# Tuning an antibody against a Rieske domain

A histidine on a target loop sits where the two chains of this antibody Fv meet, touched by a phenylalanine from each. It belongs to a Rieske domain-containing protein from Chloroflexota.

Target: MPFVKLGKVSDIPEGSGKMYEIEDRWISVFKVNGELKAIDDICSHAEAYLHEGELENYEIECNAHGARFDLRTGKVCSGPAVLPIDTFPVRIQKGSFEVDI

Starting antibody: VH: QITLKESGPTLVKPTQTLTLTCTVSGFSLTKSFIHWIRQPPGKALEWLGVILYNGYKPYNAAFMSRLTITKDNSKNQVVLTMNNMDPVDTATYYCARETYGEHSSFYWGQGTLVTVSS VL: DIQMTQSPSSLSASVGDRVTITCKASQDIRKYLAWYQQKPGKAPKLLIYDASNRATGVPDRFSGSGYGTDFTFTISSLQPEDIATYFCQQNLIFPATFGQGTKLEIK

The predicted pose of the binder on its target:
Amino acid sequence: MPFVKLGKVSDIPEGSGKMYEIEDRWISVFKVNGELKAIDDICSHAEAYLHEGELENYEIECNAHGARFDLRTGKVCSGPAVLPIDTFPVRIQKGSFEVDI
Amino acid sequence: QITLKESGPTLVKPTQTLTLTCTVSGFSLTKSFIHWIRQPPGKALEWLGVILYNGYKPYNAAFMSRLTITKDNSKNQVVLTMNNMDPVDTATYYCARETYGEHSSFYWGQGTLVTVSS
Amino acid sequence: DIQMTQSPSSLSASVGDRVTITCKASQDIRKYLAWYQQKPGKAPKLLIYDASNRATGVPDRFSGSGYGTDFTFTISSLQPEDIATYFCQQNLIFPATFGQGTKLEIK
Repeated sequence: MPFVKLGKVSDIPEGSGKMYEIEDRWISVFKVNGELKAIDDICSHAEAYLHEGELENYEIECNAHGARFDLRTGKVCSGPAVLPIDTFPVRIQKGSFEVDI
Repeated sequence: QITLKESGPTLVKPTQTLTLTCTVSGFSLTKSFIHWIRQPPGKALEWLGVILYNGYKPYNAAFMSRLTITKDNSKNQVVLTMNNMDPVDTATYYCARETYGEHSSFYWGQGTLVTVSS
Repeated sequence: DIQMTQSPSSLSASVGDRVTITCKASQDIRKYLAWYQQKPGKAPKLLIYDASNRATGVPDRFSGSGYGTDFTFTISSLQPEDIATYFCQQNLIFPATFGQGTKLEIK
């Protein structure tokens, strides 16, 4: 899939994430240690939106039941979720960022 | 307005396959979890399974050998298929959507009674 | 699977009475416990989620409390329209599991 431009790097404050809708998918993009990490926005355990959760380093905690996911790999760090979430490559071009879905 | 409605046969013979359709409106099925739950007469509710926004399908281990959940986003439909029906499978079958956010929201269909008998 | 044990299985009370129903989970479910009301022939109606939060439009005579494994549902002043079966549900771990229900009747 080609990279899709979603916005400016500056749109996302450090330690936070924003949701983007691309075609039929909700993607969240987080800024951690100056890096952008893109994941599916919907928790794999419950219909809840990960960009609204608590971010701690590279772990995002779902606000529904407290499942935690690693932003770099999509793997579950702690339950109740058992299924990983998808991650997407991000690249930066002239102050903007793009995501490969 | 969010609605879910179950439809399908009300009488099924033992060994036959049950197919129920949940028709939804008022929300995007492509981003939603749809659960199937049943209630045998006079007994507790039993969770059957869920189909996630991305098509993944966690099933209750007790039913997983006979259970299939599929969806068609363009028709706003989620379909439950349960093979090899038995009289003990007589129950009211519900589809439901549960969302979690600032305030959790829970939407159930009206249910459809399926009787399994000769 | 997490088993939900509900008590009592049936209860008869007068209008105006305080009614208390308990639910015990077989393992720690933190706050992730819901209470439902179900009238004959109807779908369940959510009353309480996350142990203590009233769902939209639910009268304030309905309340819940608890954390971990022990949970309590209370109707502070029973009304005639509260005749129903009440049950708890944990939604922390698949499969979601339900209590067997408490049938509430008015004397």

All structures and outcomes here are computed predictions, not measurements, and real binding may differ. Numbering runs sequentially along each chain rather than following an antibody scheme, and that histidine is target H45. Each mutant is built on the running best and compared with it.

## Heavy-chain Y53→R + light-chain N91→T

What happens to binding with these changes?

Result: It probably deteriorates, so both are dropped. Heavy-chain R53 forms salt bridges with target D40 and D86, but gives up packing on I42 and approaches the target's positive R25. Light-chain T91 keeps only the backbone hydrogen bond to target H65. Either change could be responsible.

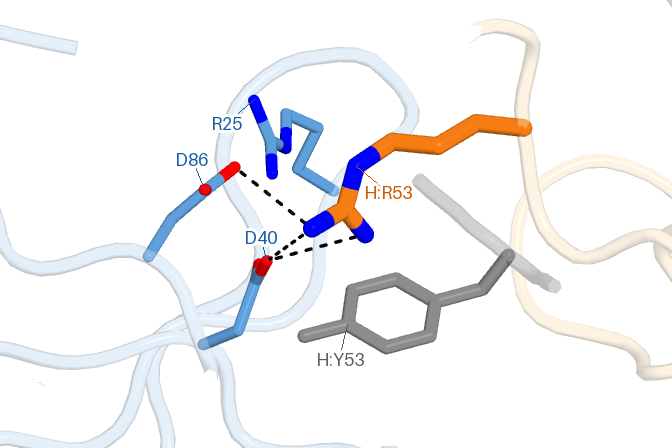
Heavy-chain Y53→R, with the old side chain (gray) overlaid on the new (orange) near target R25, D40 and D86 (blue). Only one of the repeated predictions is pictured each time, with dashes for its possible hydrogen bonds; the description keeps to bonds found in a majority of the models.

## Heavy-chain F33→A + L52→S

Judge this mutant: does binding drop?

Result: Yes, predicted binding drops sharply, and neither change stays. The original side chains cover target I42 and S44 through E47. With both shortened, the antibody cannot be placed reliably, plausibly because too much packing surface disappears.

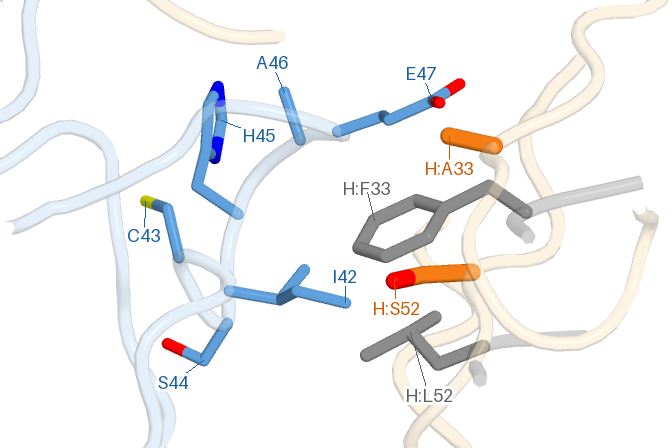
Heavy-chain F33→A + L52→S beside target I42 through E47.

## Light-chain L92→I

Is this change likely to hurt the interaction?

Result: No, it probably stays the same, and leucine remains. Isoleucine keeps the backbone hydrogen bond to target H45 and the contact with P80. The lost packing against target H65 seems dispensable.

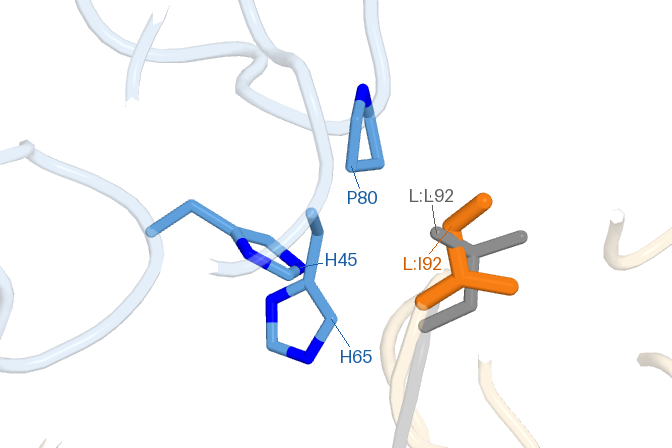
Light-chain L92→I with target H45, H65 and P80.

## Heavy-chain Y53→F

Is this an improvement or a regression?

Result: Neither; predicted binding is on par, so the running best stands. Removing the hydroxyl costs a hydrogen bond to target D40, but the ring rests against D40 and I42, suggesting that packing matters more.

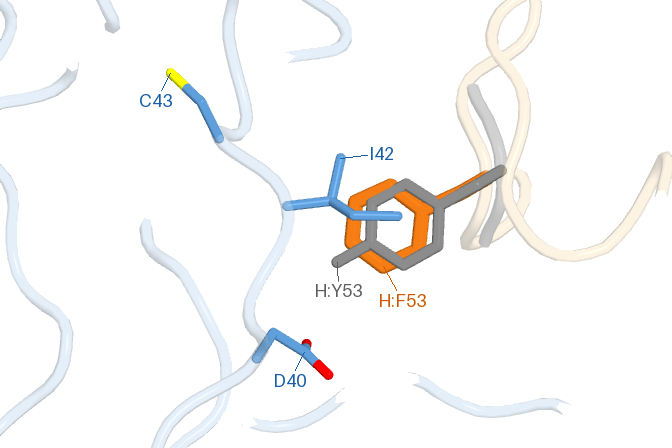
Heavy-chain Y53→F near target D40, I42 and C43.

## Light-chain F94→Y

If we swap in tyrosine, does the antibody hold on any differently?

Result: Yes, it should hold on better, and this becomes the running best. The ring still lies against target H45 and now also hydrogen-bonds to its backbone. The hydroxyl likely helps by adding a polar anchor while preserving that packing.

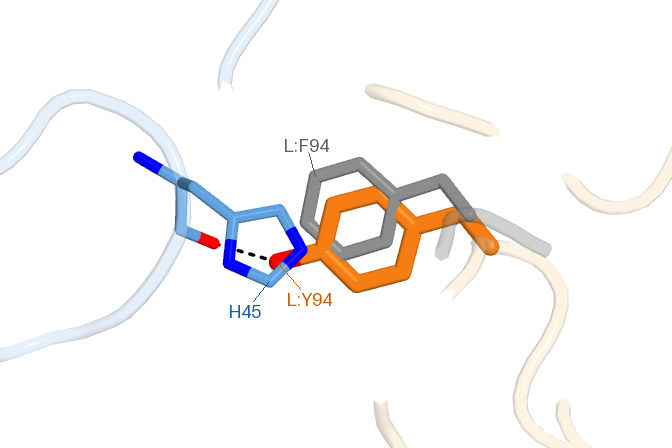
Light-chain F94→Y beside target H45.

## Light-chain A96→Y

What happens to binding with tyrosine here?

Result: It probably deteriorates, so alanine stays. Alanine has no stable target contact, and tyrosine only grazes target H65. Meanwhile, light-chain Y32 and N91 lose hydrogen bonds to H65, with Y32 gaining contacts to target A64. The extra bulk may disturb its neighbors.

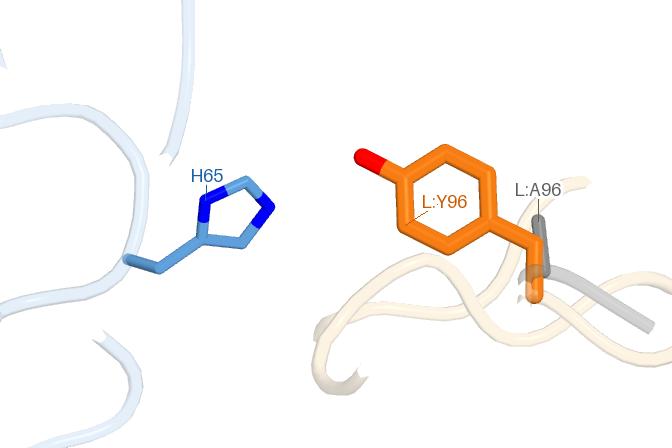
Light-chain A96→Y near target H65.

## Heavy-chain P58→L

Does binding drop in this mutant?

Result: No, it is predicted to climb, and leucine is kept. Where proline makes no lasting contact, leucine reaches target V82 and L83, and covering this hydrophobic patch plausibly explains the gain. Heavy-chain T30 and K31 also gain hydrogen bonds to target D24, while some contacts with I42 and E47 lapse.

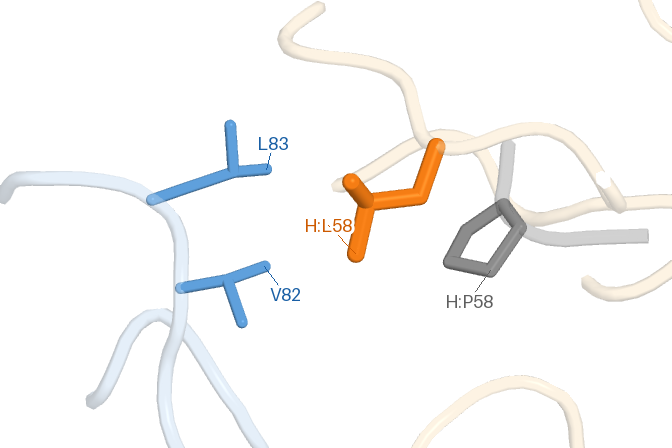
Heavy-chain P58→L with target V82 and L83.

## Heavy-chain T99→P

Is proline likely to hurt the interaction?

Result: No, it should help, and it carries forward. Both residues merely brush target E47. Next door, heavy-chain Y100 gains packing on target E47 and A48, though heavy-chain L58 loses target L83. Proline may work indirectly, by stiffening CDR-H3.

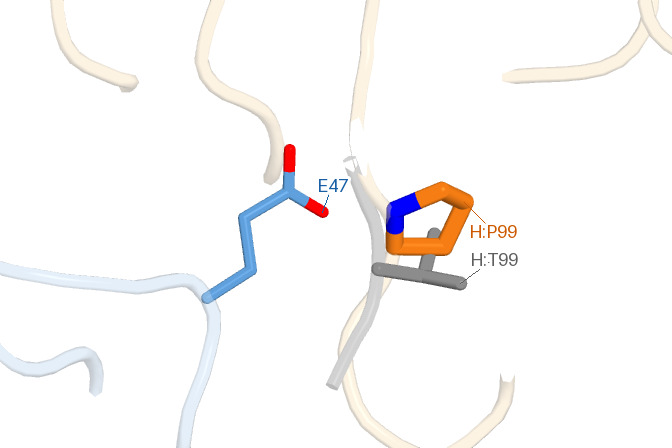
Heavy-chain T99→P near target E47.

## Heavy-chain Y100→F

Is this an improvement or a regression over the running best?

Result: A predicted regression, so tyrosine stays. Phenylalanine keeps the packing on target E47, A48 and A64 and even adds a backbone hydrogen bond to E47. These contacts do not explain the loss.

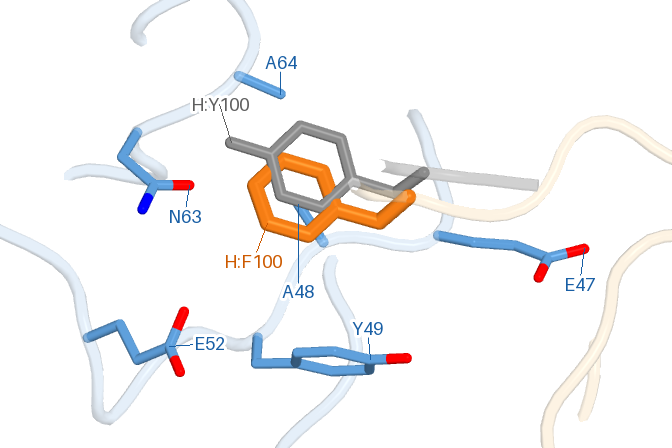
Heavy-chain Y100→F among target residues including E47, A48 and A64.

## Heavy-chain Y53→F + E98→L

With this pair, does the antibody hold on any differently?

Result: Yes, it should hold on better, and both are kept. Heavy-chain F53 still sits against target D40 and I42, without tyrosine's hydrogen bond to the I42 backbone. Heavy-chain E98 skims target E47, whereas leucine makes no stable contact. Removing a negative charge near E47 may help. The neutral outcome of Y53→F on an earlier background fits that reading, but E98→L is not tested alone.

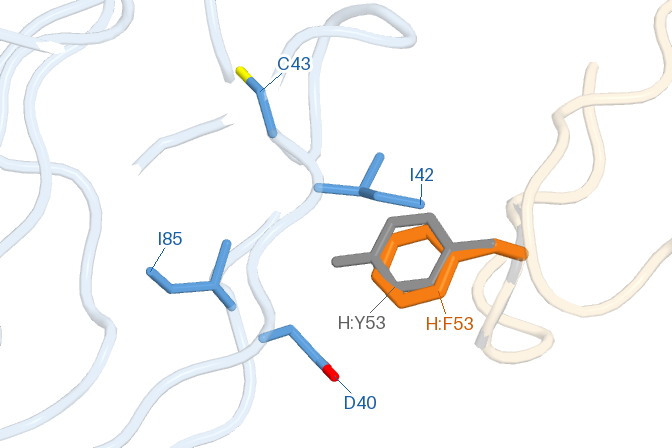
Heavy-chain Y53→F with target D40, I42, C43 and I85.

## Heavy-chain L58→S + light-chain L92→I

What happens to binding when the antibody carries both?

Result: It probably deteriorates, and neither is kept. Serine abandons target V82 and L83, while isoleucine again loses target H65. Since L92→I alone is neutral earlier, the uncovered hydrophobic patch is the likelier cause.

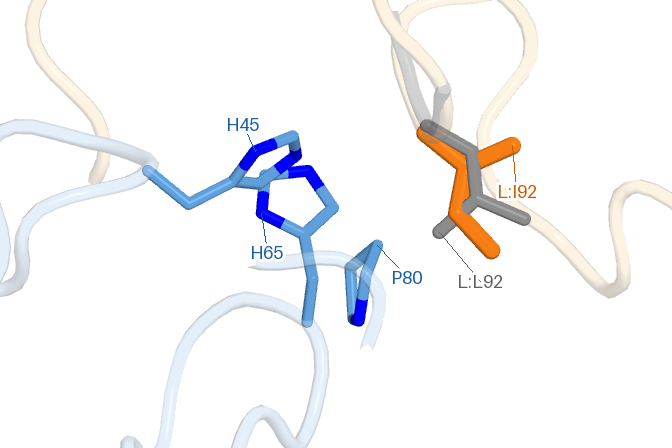
Light-chain L92→I beside target H45, H65 and P80.

## Heavy-chain L58→I + light-chain R30→E

Judge this pair: does binding drop?

Result: Yes, it is expected to drop, so both are discarded. Isoleucine still covers target V82 and L83, but glutamate cannot donate arginine's hydrogen bond to the target H65 backbone. That loss, the charge reversal or isoleucine's different shape could each contribute.

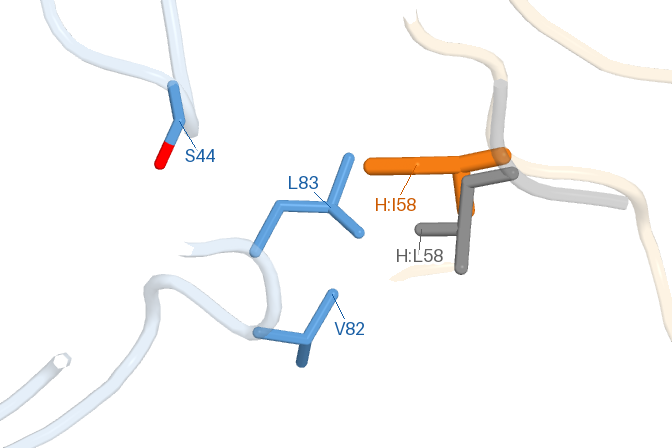
Heavy-chain L58→I near target S44, V82 and L83.

## Heavy-chain F33→E

Is glutamate likely to hurt the interaction?

Result: Yes, it likely hurts badly, and phenylalanine stays. The ring spans target I42 and S44 through E47, and without it no reliable binding arrangement emerges. Glutamate presumably both removes that broad surface and puts a negative charge beside target E47.

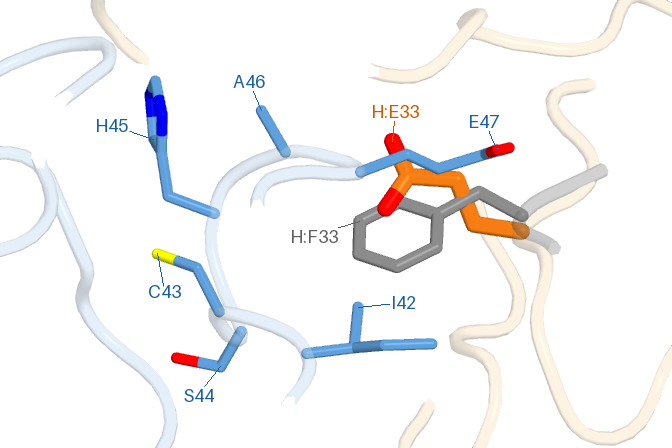
Heavy-chain F33→E overlaid on the earlier pose, with target I42 through E47.

## Heavy-chain F53→M

Is methionine an improvement or a regression?

Result: A predicted regression, so it is dropped. It touches the same target residues, D40 and I42, while hydrogen bonds around target D24 reshuffle. The contacts give no clear cause, though a flat ring may fit better than a flexible chain.

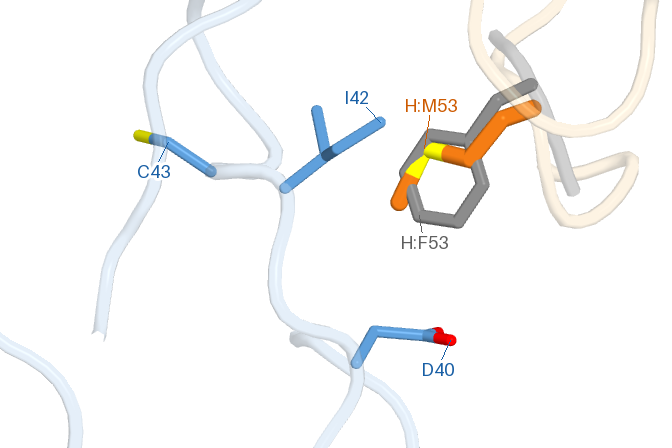
Heavy-chain F53→M beside target D40, I42 and C43.

## Heavy-chain Y100→R

If we swap in arginine, does the hold change?

Result: Not really; predicted binding is much as before, and tyrosine remains. Arginine keeps target A64, trades H65 for E47 and A48, and hydrogen-bonds to N63. Given phenylalanine's poorer showing, this position may prefer a large side chain with a polar tip.

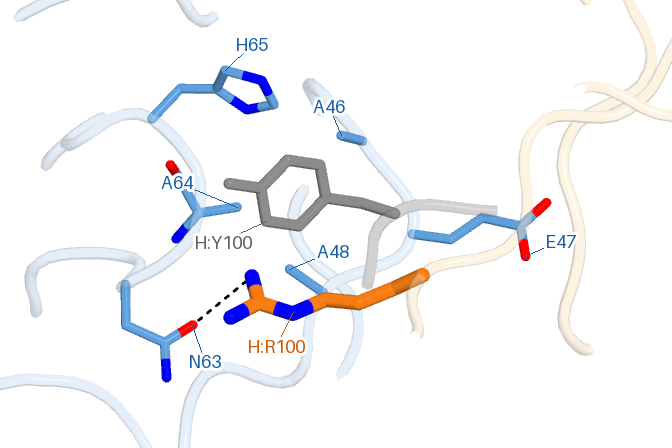
Heavy-chain Y100→R with target A46 through A48 and N63 through H65.

## Heavy-chain L52→G

What happens to binding with glycine here?

Result: It probably deteriorates severely, so leucine stays. Packing on target S44 and L83 vanishes, and heavy-chain F33 and Y56 lose target I42 and P84, respectively. Leucine appears both to fill space and to support its neighbors.

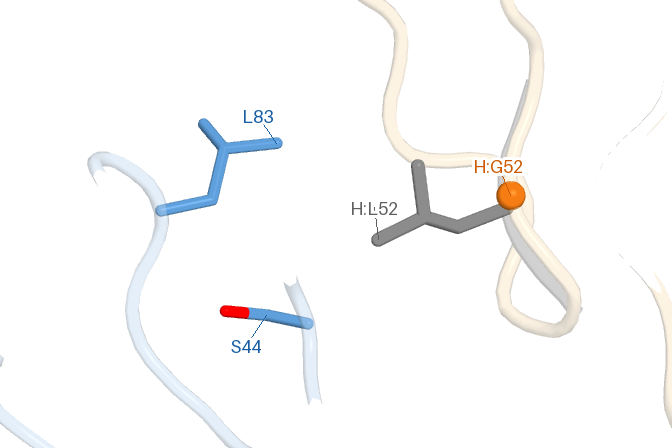
Heavy-chain L52→G near target S44 and L83.

## Heavy-chain Y53→F + P58→L + E98→L + T99→P + light-chain F94→Y

Together, these changes make the best design overall. Its interface is modelled with confidence, and it is predicted to bind far better than the start.

Final antibody: VH: QITLKESGPTLVKPTQTLTLTCTVSGFSLTKSFIHWIRQPPGKALEWLGVILFNGYKLYNAAFMSRLTITKDNSKNQVVLTMNNMDPVDTATYYCARLPYGEHSSFYWGQGTLVTVSS VL: DIQMTQSPSSLSASVGDRVTITCKASQDIRKYLAWYQQKPGKAPKLLIYDASNRATGVPDRFSGSGYGTDFTFTISSLQPEDIATYFCQQNLIYPATFGQGTKLEIK

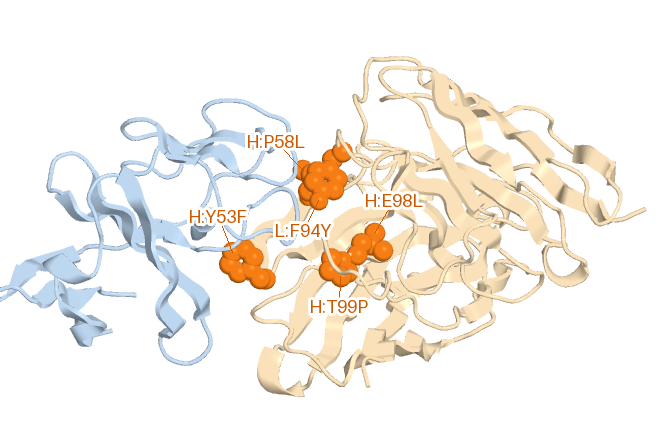
The final complex, with the target pale blue, the antibody pale orange and changed side chains as orange spheres.

## What this target wants

The predictions favor a hydrophobic core against the target's I42 to E47 loop, carried by heavy-chain F33 and L52. Beside it, they favor an aromatic ring at heavy-chain 53 and a leucine at heavy-chain 58 reaching target V82 and L83.

Around the target histidines, the preferred designs pair packing with hydrogen bonds to the backbone: light-chain Y94 to H45, and light-chain R30 to H65. In heavy-chain CDR-H3, they keep R97 paired with target E47, use proline at 99 and accept tyrosine or arginine at 100. An uncharged residue at 98 may also help.

The predictions argue against stripping side chains from the core, placing an acid at heavy-chain 33, or crowding light-chain 96 with a large ring.